# Mutational analysis of a minibinder against an anuran PARP catalytic domain-containing protein

The target was a PARP catalytic domain-containing protein from Anura (frogs and toads), possibly represented by only one domain, and the binder was a 77-residue miniprotein.

Target sequence: MARVHSHPPPTSSQPASETTWNGIMAYNRGCSLNSNDEDIWREETLPGFQEGVLYGDDMPKDGKIYEMYHGTTFLAALEIMLSGFKQSEDGMLGRGVYVTRDINKAQRYPLSDKTDQVVLKLRVNVGKVKKIDYQDHFMQKKWHQYGYDTAWVPAYCGMVNSGLEEDCVWDPRRIKVVEIAYASPQLLLQFVMIFLQLFVNS

Starting binder sequence: MERIRINYEFRPDYDDIETTGDGFLEFDEDTNTFSFFDEDDEVLFSRTLDEDDEEDRRRLRIVRLIMSLYRKYEAAQ

Structure prediction before any mutation:
């Protein structure tokens, strides 16, 4: 049987600036499988690559790779592991994938049932970064149109009630899941059971 | 090679529960071979994953994430 589900994931923003129901939406990239992204991840594959993963809470440096986190539910994490991230349609920084370098912020999600929590550890190739450090910045939800790949809200700049930093990445292919940073032992067993069903039924 | 003990309820070629019991999942990182055993160490299912196959690459990503999480629990004992 086909190795992928039969259709690209739900699409969001392919700038069908003239958004219609026709075939223009058909090539919108809503699902990232993190395959064949040579241009984005070329630096990581070069010999001598040693300082490629950065940490910290200052402005991300253009073109660098950072360790980040995403806190979510079990089912969402499973979908991400199977099919990659999908852009959120909206948020404080508009369309994109919301991630954070601060694991404490990731651990606040999901906001509801914490027994369902999975925290994913990521590597994010941030590309060109735009700092958004006040509300109603004219690029606050338009930074991608201006050529930026990631928007960043600094900690304690007054935009986020928690005071925690936030990143929004436009292209899901810039994000690789490298580890399950947290899931309960019960959820680990559920990951195993679903994994087995994928093998047995395929 | 880590061995994860599981209680399984599945039928190999059907979604309804046909078999229940305890078993072990093993993943050999050197051969990319996933194996499932019953309590008597009899192989119930085994498959070598091919990195040149798109579906198997996806399966490898997932099993590696799962085993990495298992190692963290094992080390935290």
């Amino acid at each position: 049987m086909a190795r992928v589900h039969s259709h690209p994931p739900p699409t969001s923003s392919q700038p069908a600036s003239e958004t219609t129901w026709n075939g223009i939406m058909a090539y919108n990239r809503g699902c990232s499988l993190n395959s064949n992204d040579e241009d984005i991840w070329r630096e990581e594959t070069l010999p001598g690559f040693q300082e490629g993963v950065l940490y910290g809470d200052d402005m991300p440096k253009d073109g660098k790779i950072y360790e980040m986190y995403h806190g979510t539910t079990f089912l969402a994490a499973l979908e991400i592991m199977l099919s990659g991230f999908k852009q959120s349609e909206d948020g404080m920084l508009g369309r994109g994938v919301y991630v954070t370098r601060d694991i404490n912020k990731a651990q606040r999600y999901p906001l509801s049932d914490k027994t369902d929590q999975v925290v994913l550890k990521l590597r994010v190739n941030v590309g060109k970064v735009k700092k958004i450090d006040y509300q109603d910045h004219f690029m606050q939800k338009k930074w991608h149109q201006y050529g930026y790949d990631t928007a960043w809200v600094p900690a304690y700049c007054g935009m986020v009630n928690s005071g925690l930093e936030e990143d929004c990445v436009w292209d899901p292919r810039r994000i690789k899941v490298v580890e399950i940073a947290y899931a309960s032992p019960q959820l680990l067993l559920q990951f195993v059971m679903i994994f087995l069903q994928l093998f047995v039924n395929s | 090679m880590e061995r994860i003990r599981i209680n399984y309820e599945f039928r190999p070629d059907y979604d309804d529960i046909e078999t229940t019991g305890d078993g072990f999942l093993e993943f050999d990182e050197d051969t990319n071979t996933f194996s499932f055993f019953d309590e008597d160490d009899e192989v119930l299912f085994s498959r070598t994953l091919d990195e040149d196959d798109e579906e198997d690459r996806r399966r490898l990503r997932i099993v590696r994430l799962i085993m990495s999480l298992y190692r963290k629990y094992e080390a935290a004992q």

The site comprised a hydrophobic target helix from P185 to V200, a neighbouring helix bearing L78, M81 and L82, and a strand from V177 to Y182. The binder met it with a four-stranded sheet and one helix. All structures and outcomes described here were computed, and none was measured experimentally.

Each trial introduced mutations into the best binder so far, termed the reference, which was initially the starting design.

## Trial 1: I62→M/I66→V

I62→M/I66→V left predicted affinity essentially unchanged, and the starting design remained the reference. Both positions lay in the binder helix. The longer, flexible methionine extended the contacts of position 62 to target L78, F191 and I194, whereas the shorter valine lost target V192. A gain may have offset a loss, although the binder also moved slightly.

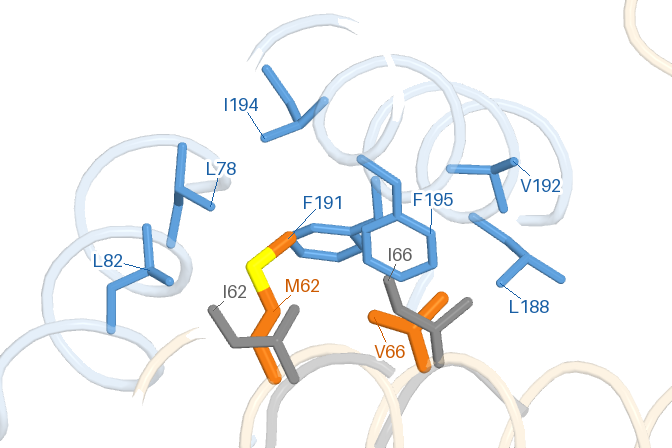
I62→M/I66→V near target L78, F191, V192 and F195, with old side chains in gray, new ones in orange and target residues in blue. Here and below, any dashes link polar atoms that lie close in one sampled model; the description keeps to bonds found in a majority of the models.

## Trial 2: E55→K/R59→M/I62→M

The E55→K/R59→M/I62→M variant was expected to be a stronger binder and became the reference. In a shifted pose, M59 gave up arginine's hydrogen bond to target S202 but added L198 to its contacts with F195 and F199. M62 reached target L78 and F191, while position 55 had no persistent contact before or after. The methionines plausibly suited this nonpolar surface, but no mutation could be credited individually.

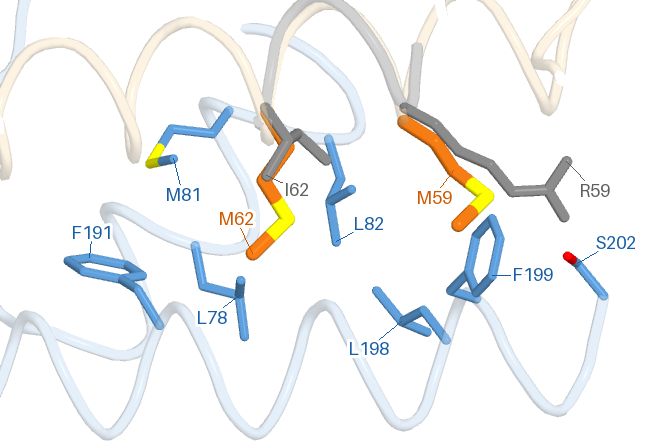
I62→M and R59→M with target L78, F191, L198, F199 and S202.

## Trial 3: Y8→L/L69→N

With Y8→L/L69→N, predicted affinity decreased sharply, and the pair was discarded. No reliable complex was obtained, so the new contacts were unknown. Y8, in the binder's first strand, had only grazed target M193, whereas the helical L69 had rested against target I180 and L188. Placing a small polar amide between those hydrophobic residues was the likelier cause.

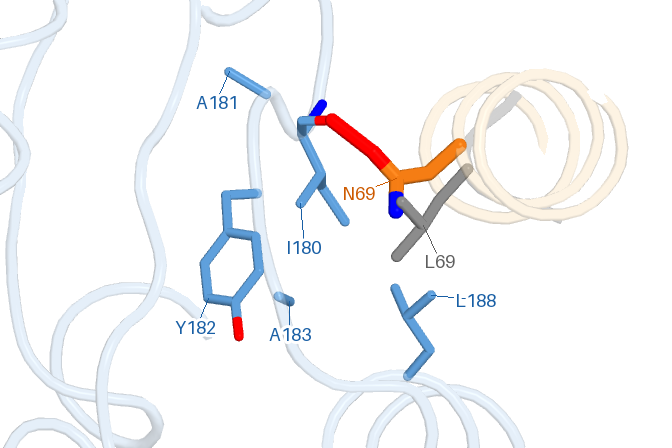
L69→N near target I180 and L188.

## Trial 4: I6→Y/F34→Y/L65→V

I6→Y/F34→Y/L65→V was expected to be a much weaker binder and was rejected. The pose moved, and in the sheet Y6 retained target V192 while Y34 lost target L196. In the helix, L65 had spanned target M81 and V177 through I180, but valine reached only E179 and I180. Its shorter reach and poorer helix propensity may have contributed.

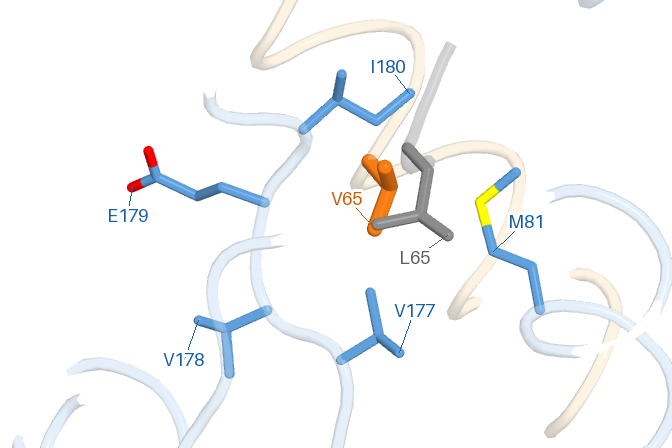
L65→V against target M81 and V177 to I180.

## Trial 5: L69→R/Y73→L

Predicted affinity held steady with L69→R/Y73→L, so the reference stood. In an adjusted pose, R69 preserved the contacts with target I180 and L188, presumably through its aliphatic stem, and hydrogen-bonded to the backbone of target A181. Near the helix end, L73 lost tyrosine's contact with target P185 and its bond to the A183 backbone. The new hydrogen bond may have compensated.

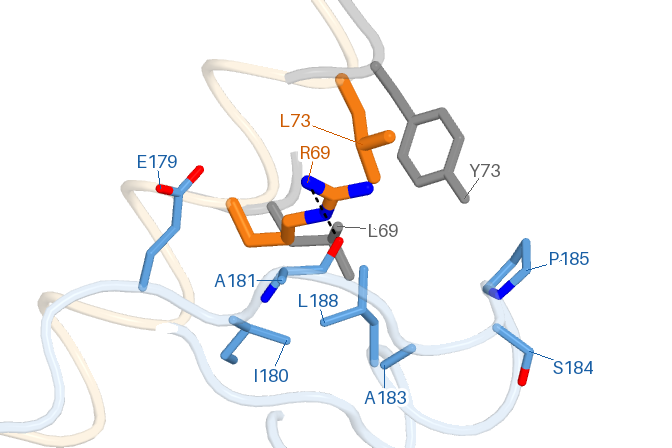
L69→R/Y73→L with target I180, A181, A183, P185 and L188.

## Trial 6: Y70→P

Y70→P alone caused a large decrease in predicted affinity and was not retained. The tyrosine had lain against target L188, and the variant could not be placed on the target with confidence. Proline lacks a backbone amide hydrogen, so it probably disrupted the binding helix as well as removing the aromatic contact.

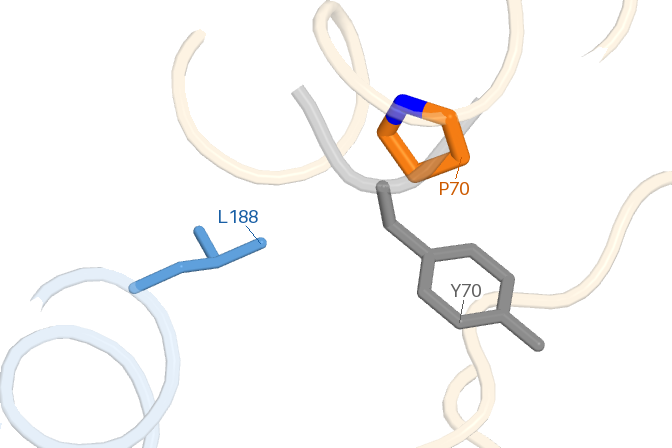
Y70→P beside target L188.

## Trial 7: F45→H

F45→H increased predicted affinity and was carried into the reference. In the binder's fourth strand, phenylalanine had touched target V200, and histidine engaged both F199 and V200. A smaller, more polar ring may have fitted better at this end of the target helix, though the contact difference was modest.

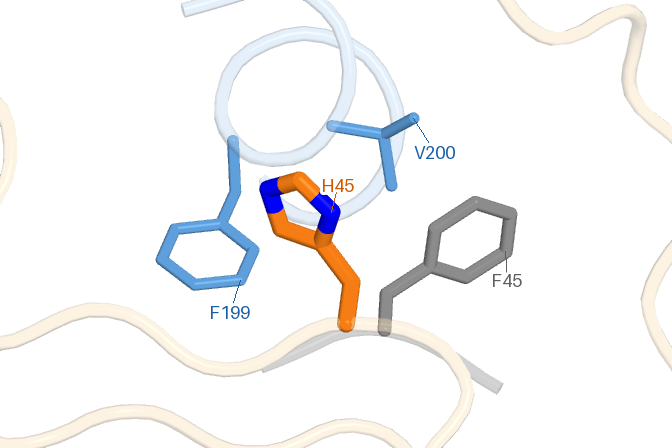
F45→H with target F199 and V200.

## Trial 8: M59→L/L69→F

M59→L/L69→F was expected to bind about as well as the reference and was not adopted. L59 retained target F195 and L198 but lost F199, while the larger F69 spread onto target Y182 and A183. Binder Y73 meanwhile lost its hydrogen bond to the A183 backbone. Position 69 thus appeared to accommodate an aromatic ring, without net benefit in this pairing.

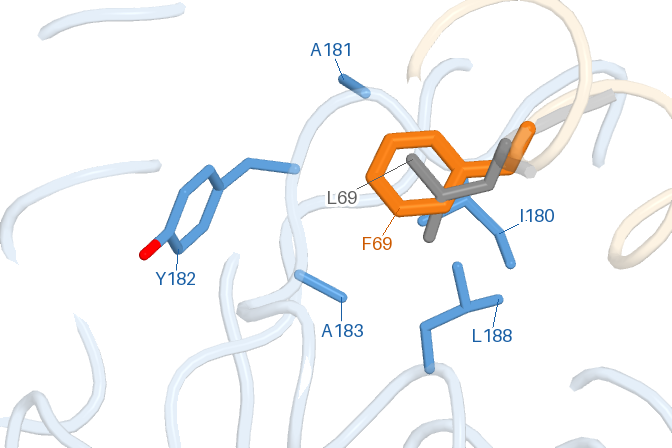
L69→F among target I180, Y182, A183 and L188.

## Trial 9: L49→M/L69→H/Y73→N

For L49→M/L69→H/Y73→N, predicted affinity decreased, and the reference was kept. Loop residue 49 still met target F199. H69 retained target I180 and L188 and hydrogen-bonded to the I180 backbone, an interaction that binder K72 lost. N73 made none of tyrosine's contacts with target A183, P185 and L188, suggesting that the helix end was less well anchored.

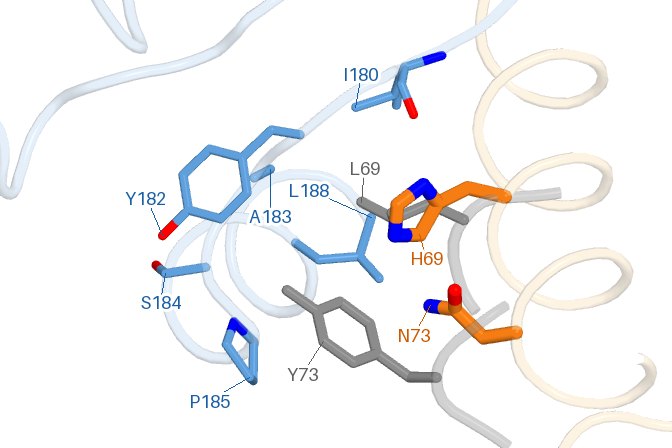
L69→H/Y73→N with target I180, A183, P185 and L188.

## Trial 10: H45→F/M59→K

The H45→F/M59→K variant was expected to be a far weaker binder and was set aside. Position 45 reverted to the less favoured phenylalanine, exchanging target V200 for L196. K59 hydrogen-bonded to target S202 and kept L198, but left F195 and F199. The polar bond apparently did not make up for the reversion and the lost nonpolar packing.

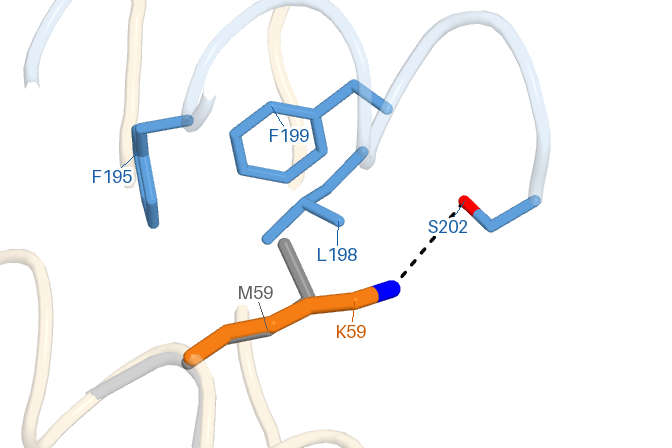
M59→K near target F195, L198, F199 and S202.

## Trial 11: I66→V

On its own, I66→V decreased predicted affinity greatly, so isoleucine was retained. Valine again lost target V192, and binder M59 and M62 lost target F195 and F191, respectively. Removing one methylene seemed to loosen packing along the helix. In trial 1, the accompanying I62→M or the different background may have masked this cost.

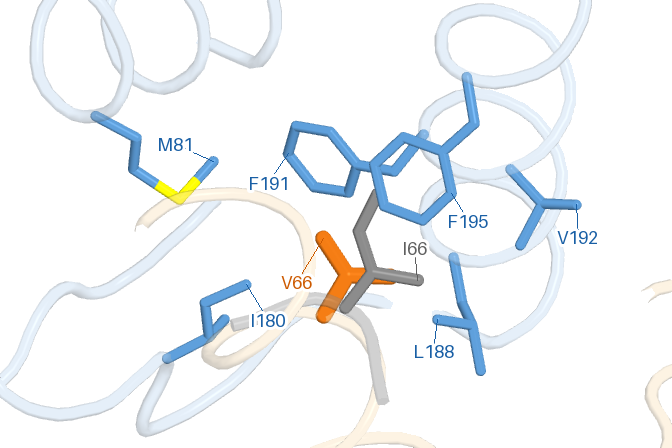
I66→V against target F191, V192 and F195.

## Trial 12: M62→L

M62→L made no appreciable difference to predicted affinity, and methionine stayed. With a small movement of the binder, leucine kept target L78, M81, L82 and F195 but lost F191. This pocket between the target helices appeared to accept either hydrophobic side chain.

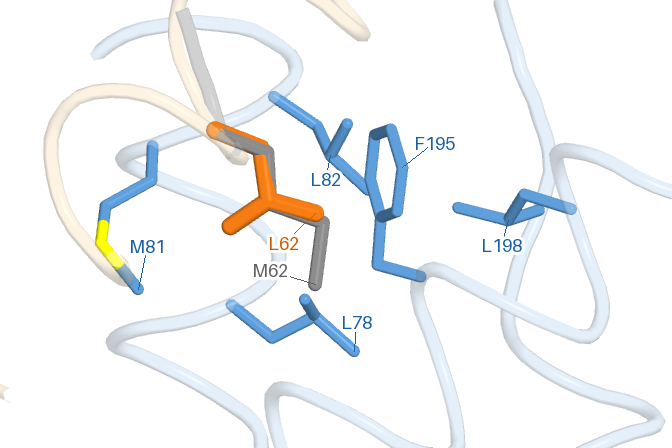
M62→L with target L78, M81, L82 and F195, the old binder superposed on the new pose.

## Trial 13: F34→W/L49→M/Y73→R

F34→W/L49→M/Y73→R yielded a binder expected to be weaker, and it was dropped. W34, in the third strand, added target L196 and V200, but M49 disengaged from target F199. R73 kept only target P185, losing L188 and the bond to A183. These losses may have outweighed tryptophan's broader coverage, although the mutations were not separated.

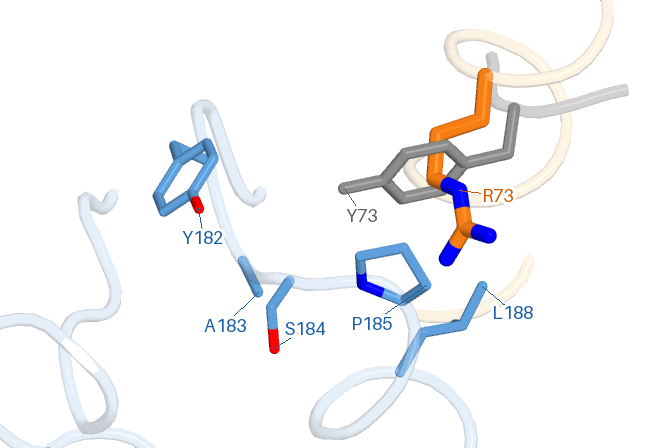
Y73→R near target A183, P185 and L188.

## Trial 14: F34→L/R61→K/I66→F

Under F34→L/R61→K/I66→F, predicted affinity decreased, leaving the reference in place. L34 still contacted target F195 and F199, but the helical K61 lacked arginine's hydrogen bond to the target M81 backbone. F66 additionally reached target L188, and the binder shifted, with H45 losing target V200. The ring may have been too bulky, though either other mutation could have been responsible.

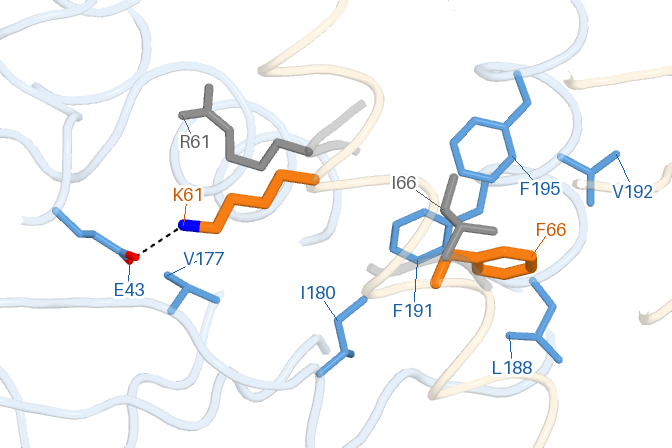
I66→F and R61→K with target V177, L188, F191, V192 and F195.

## Trial 15: S46→P/L65→E

S46→P/L65→E was expected to be a markedly weaker binder and was rejected. The binder adopted a different pose, in which E65 abandoned leucine's patch, contacted target H7 and W21, and lay near the like-charged target E179. P46 lost serine's marginal contact with target F199. Both an acid on a hydrophobic patch and a proline in the fourth strand were plausible causes.

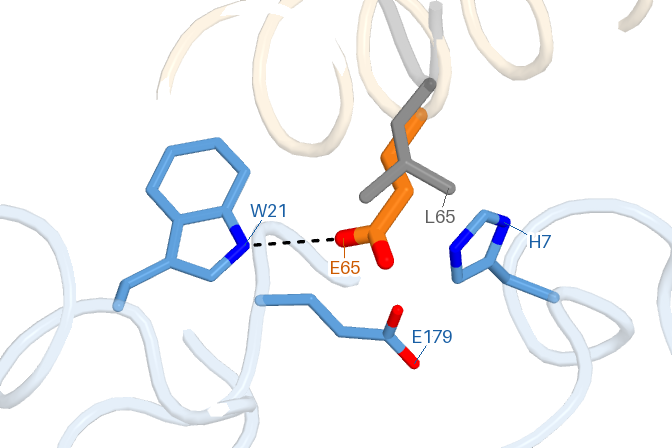
L65→E with target H7, W21 and E179, the old binder superposed on the new pose.

## Trial 16: R58→K

Predicted affinity was indifferent to R58→K, which was not carried forward. Both side chains reached from the binder helix to target L82, consistent with a contact that needed only the aliphatic portion they share.

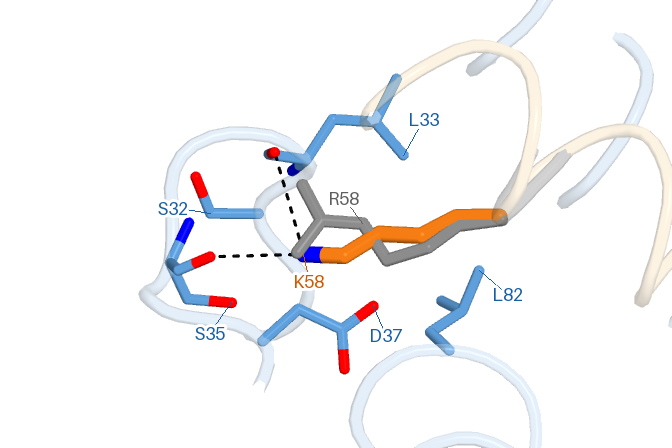
R58→K beside target L82, the old binder superposed on the new pose.

## Trial 17: F36→L/H45→F/I66→V

F36→L/H45→F/I66→V brought a steep decrease in predicted affinity and was discarded. In the sheet, L36 kept target L196 and F45 kept target F199 and V200, but V66 lost target V192 and F195. Valine at 66 and phenylalanine at 45 had each been disfavoured in single-mutation comparisons, so the effect of F36→L remained unresolved.

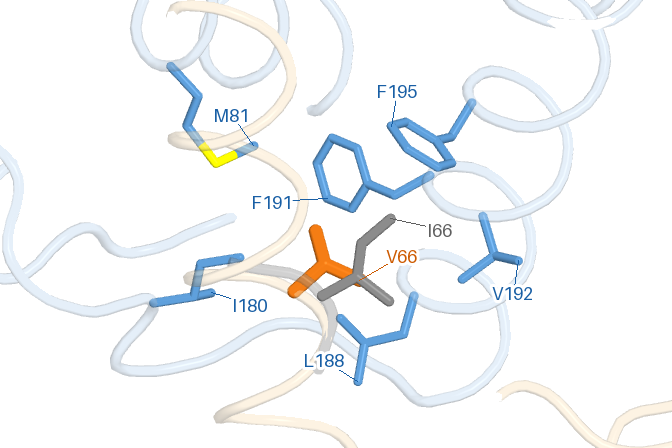
I66→V with target F191, V192 and F195.

## Trial 18: Y14→G/L25→V

The Y14→G/L25→V variant was expected to be a stronger binder and became the reference. Loop position 14 had no lasting target contact in either form, V25 in the second strand kept target L196, and binder F10 lost target V200. The contacts did not explain the gain. Valine's preference for strands or glycine's backbone freedom may have helped the binder's own fold.

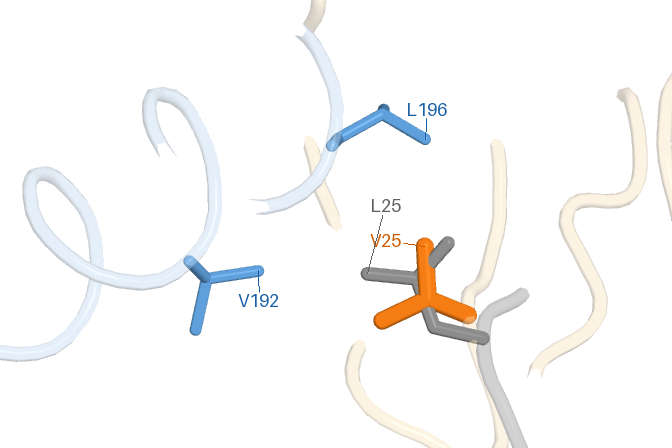
L25→V near target V192 and L196.

## The final design

The best design carried Y14→G/L25→V/F45→H/E55→K/R59→M/I62→M. It was expected to be a much stronger binder than the starting design, and its interface was predicted with confidence.

Final binder sequence: MERIRINYEFRPDGDDIETTGDGFVEFDEDTNTFSFFDEDDEVLHSRTLDEDDEKDRRMLRMVRLIMSLYRKYEAAQ

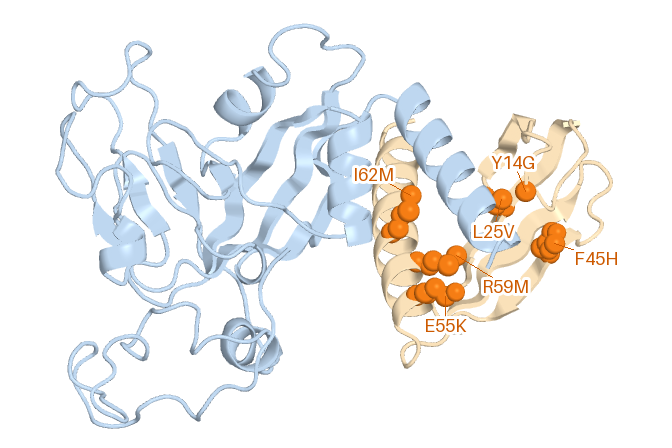
The final complex, with the target in pale blue, the binder in pale orange and side chains differing from the start as orange spheres.

## What the predictions favoured at this site

The predictions favoured a continuous hydrophobic face on the binder helix. The clearest case was isoleucine at 66, against target F191, V192 and F195. Leucine at 65 covered target M81 and the strand, methionine or leucine at 62 occupied the pocket by target L78 and L82, and methionine at 59 spanned target F195, L198 and F199. Position 69 tolerated leucine, phenylalanine or arginine, each with a substantial nonpolar surface for target I180 and L188, although the alternatives were tested only alongside other mutations.

Polar interactions lay at the margins, where binder K72 formed a salt bridge with target E179 and, like Y73, hydrogen-bonded to the target backbone. In the sheet, V25, F34 and F36 covered target F195, L196 and F199, and histidine was preferred to phenylalanine at 45.

The predictions argued most directly against valine at 66 and proline at 70. With less certainty, because the mutations came in combination, they disfavoured valine or glutamate at 65, lysine at 59, asparagine or histidine at 69, and asparagine or arginine at 73. Overall, they favoured preserving close nonpolar packing over exchanging it for a hydrogen bond.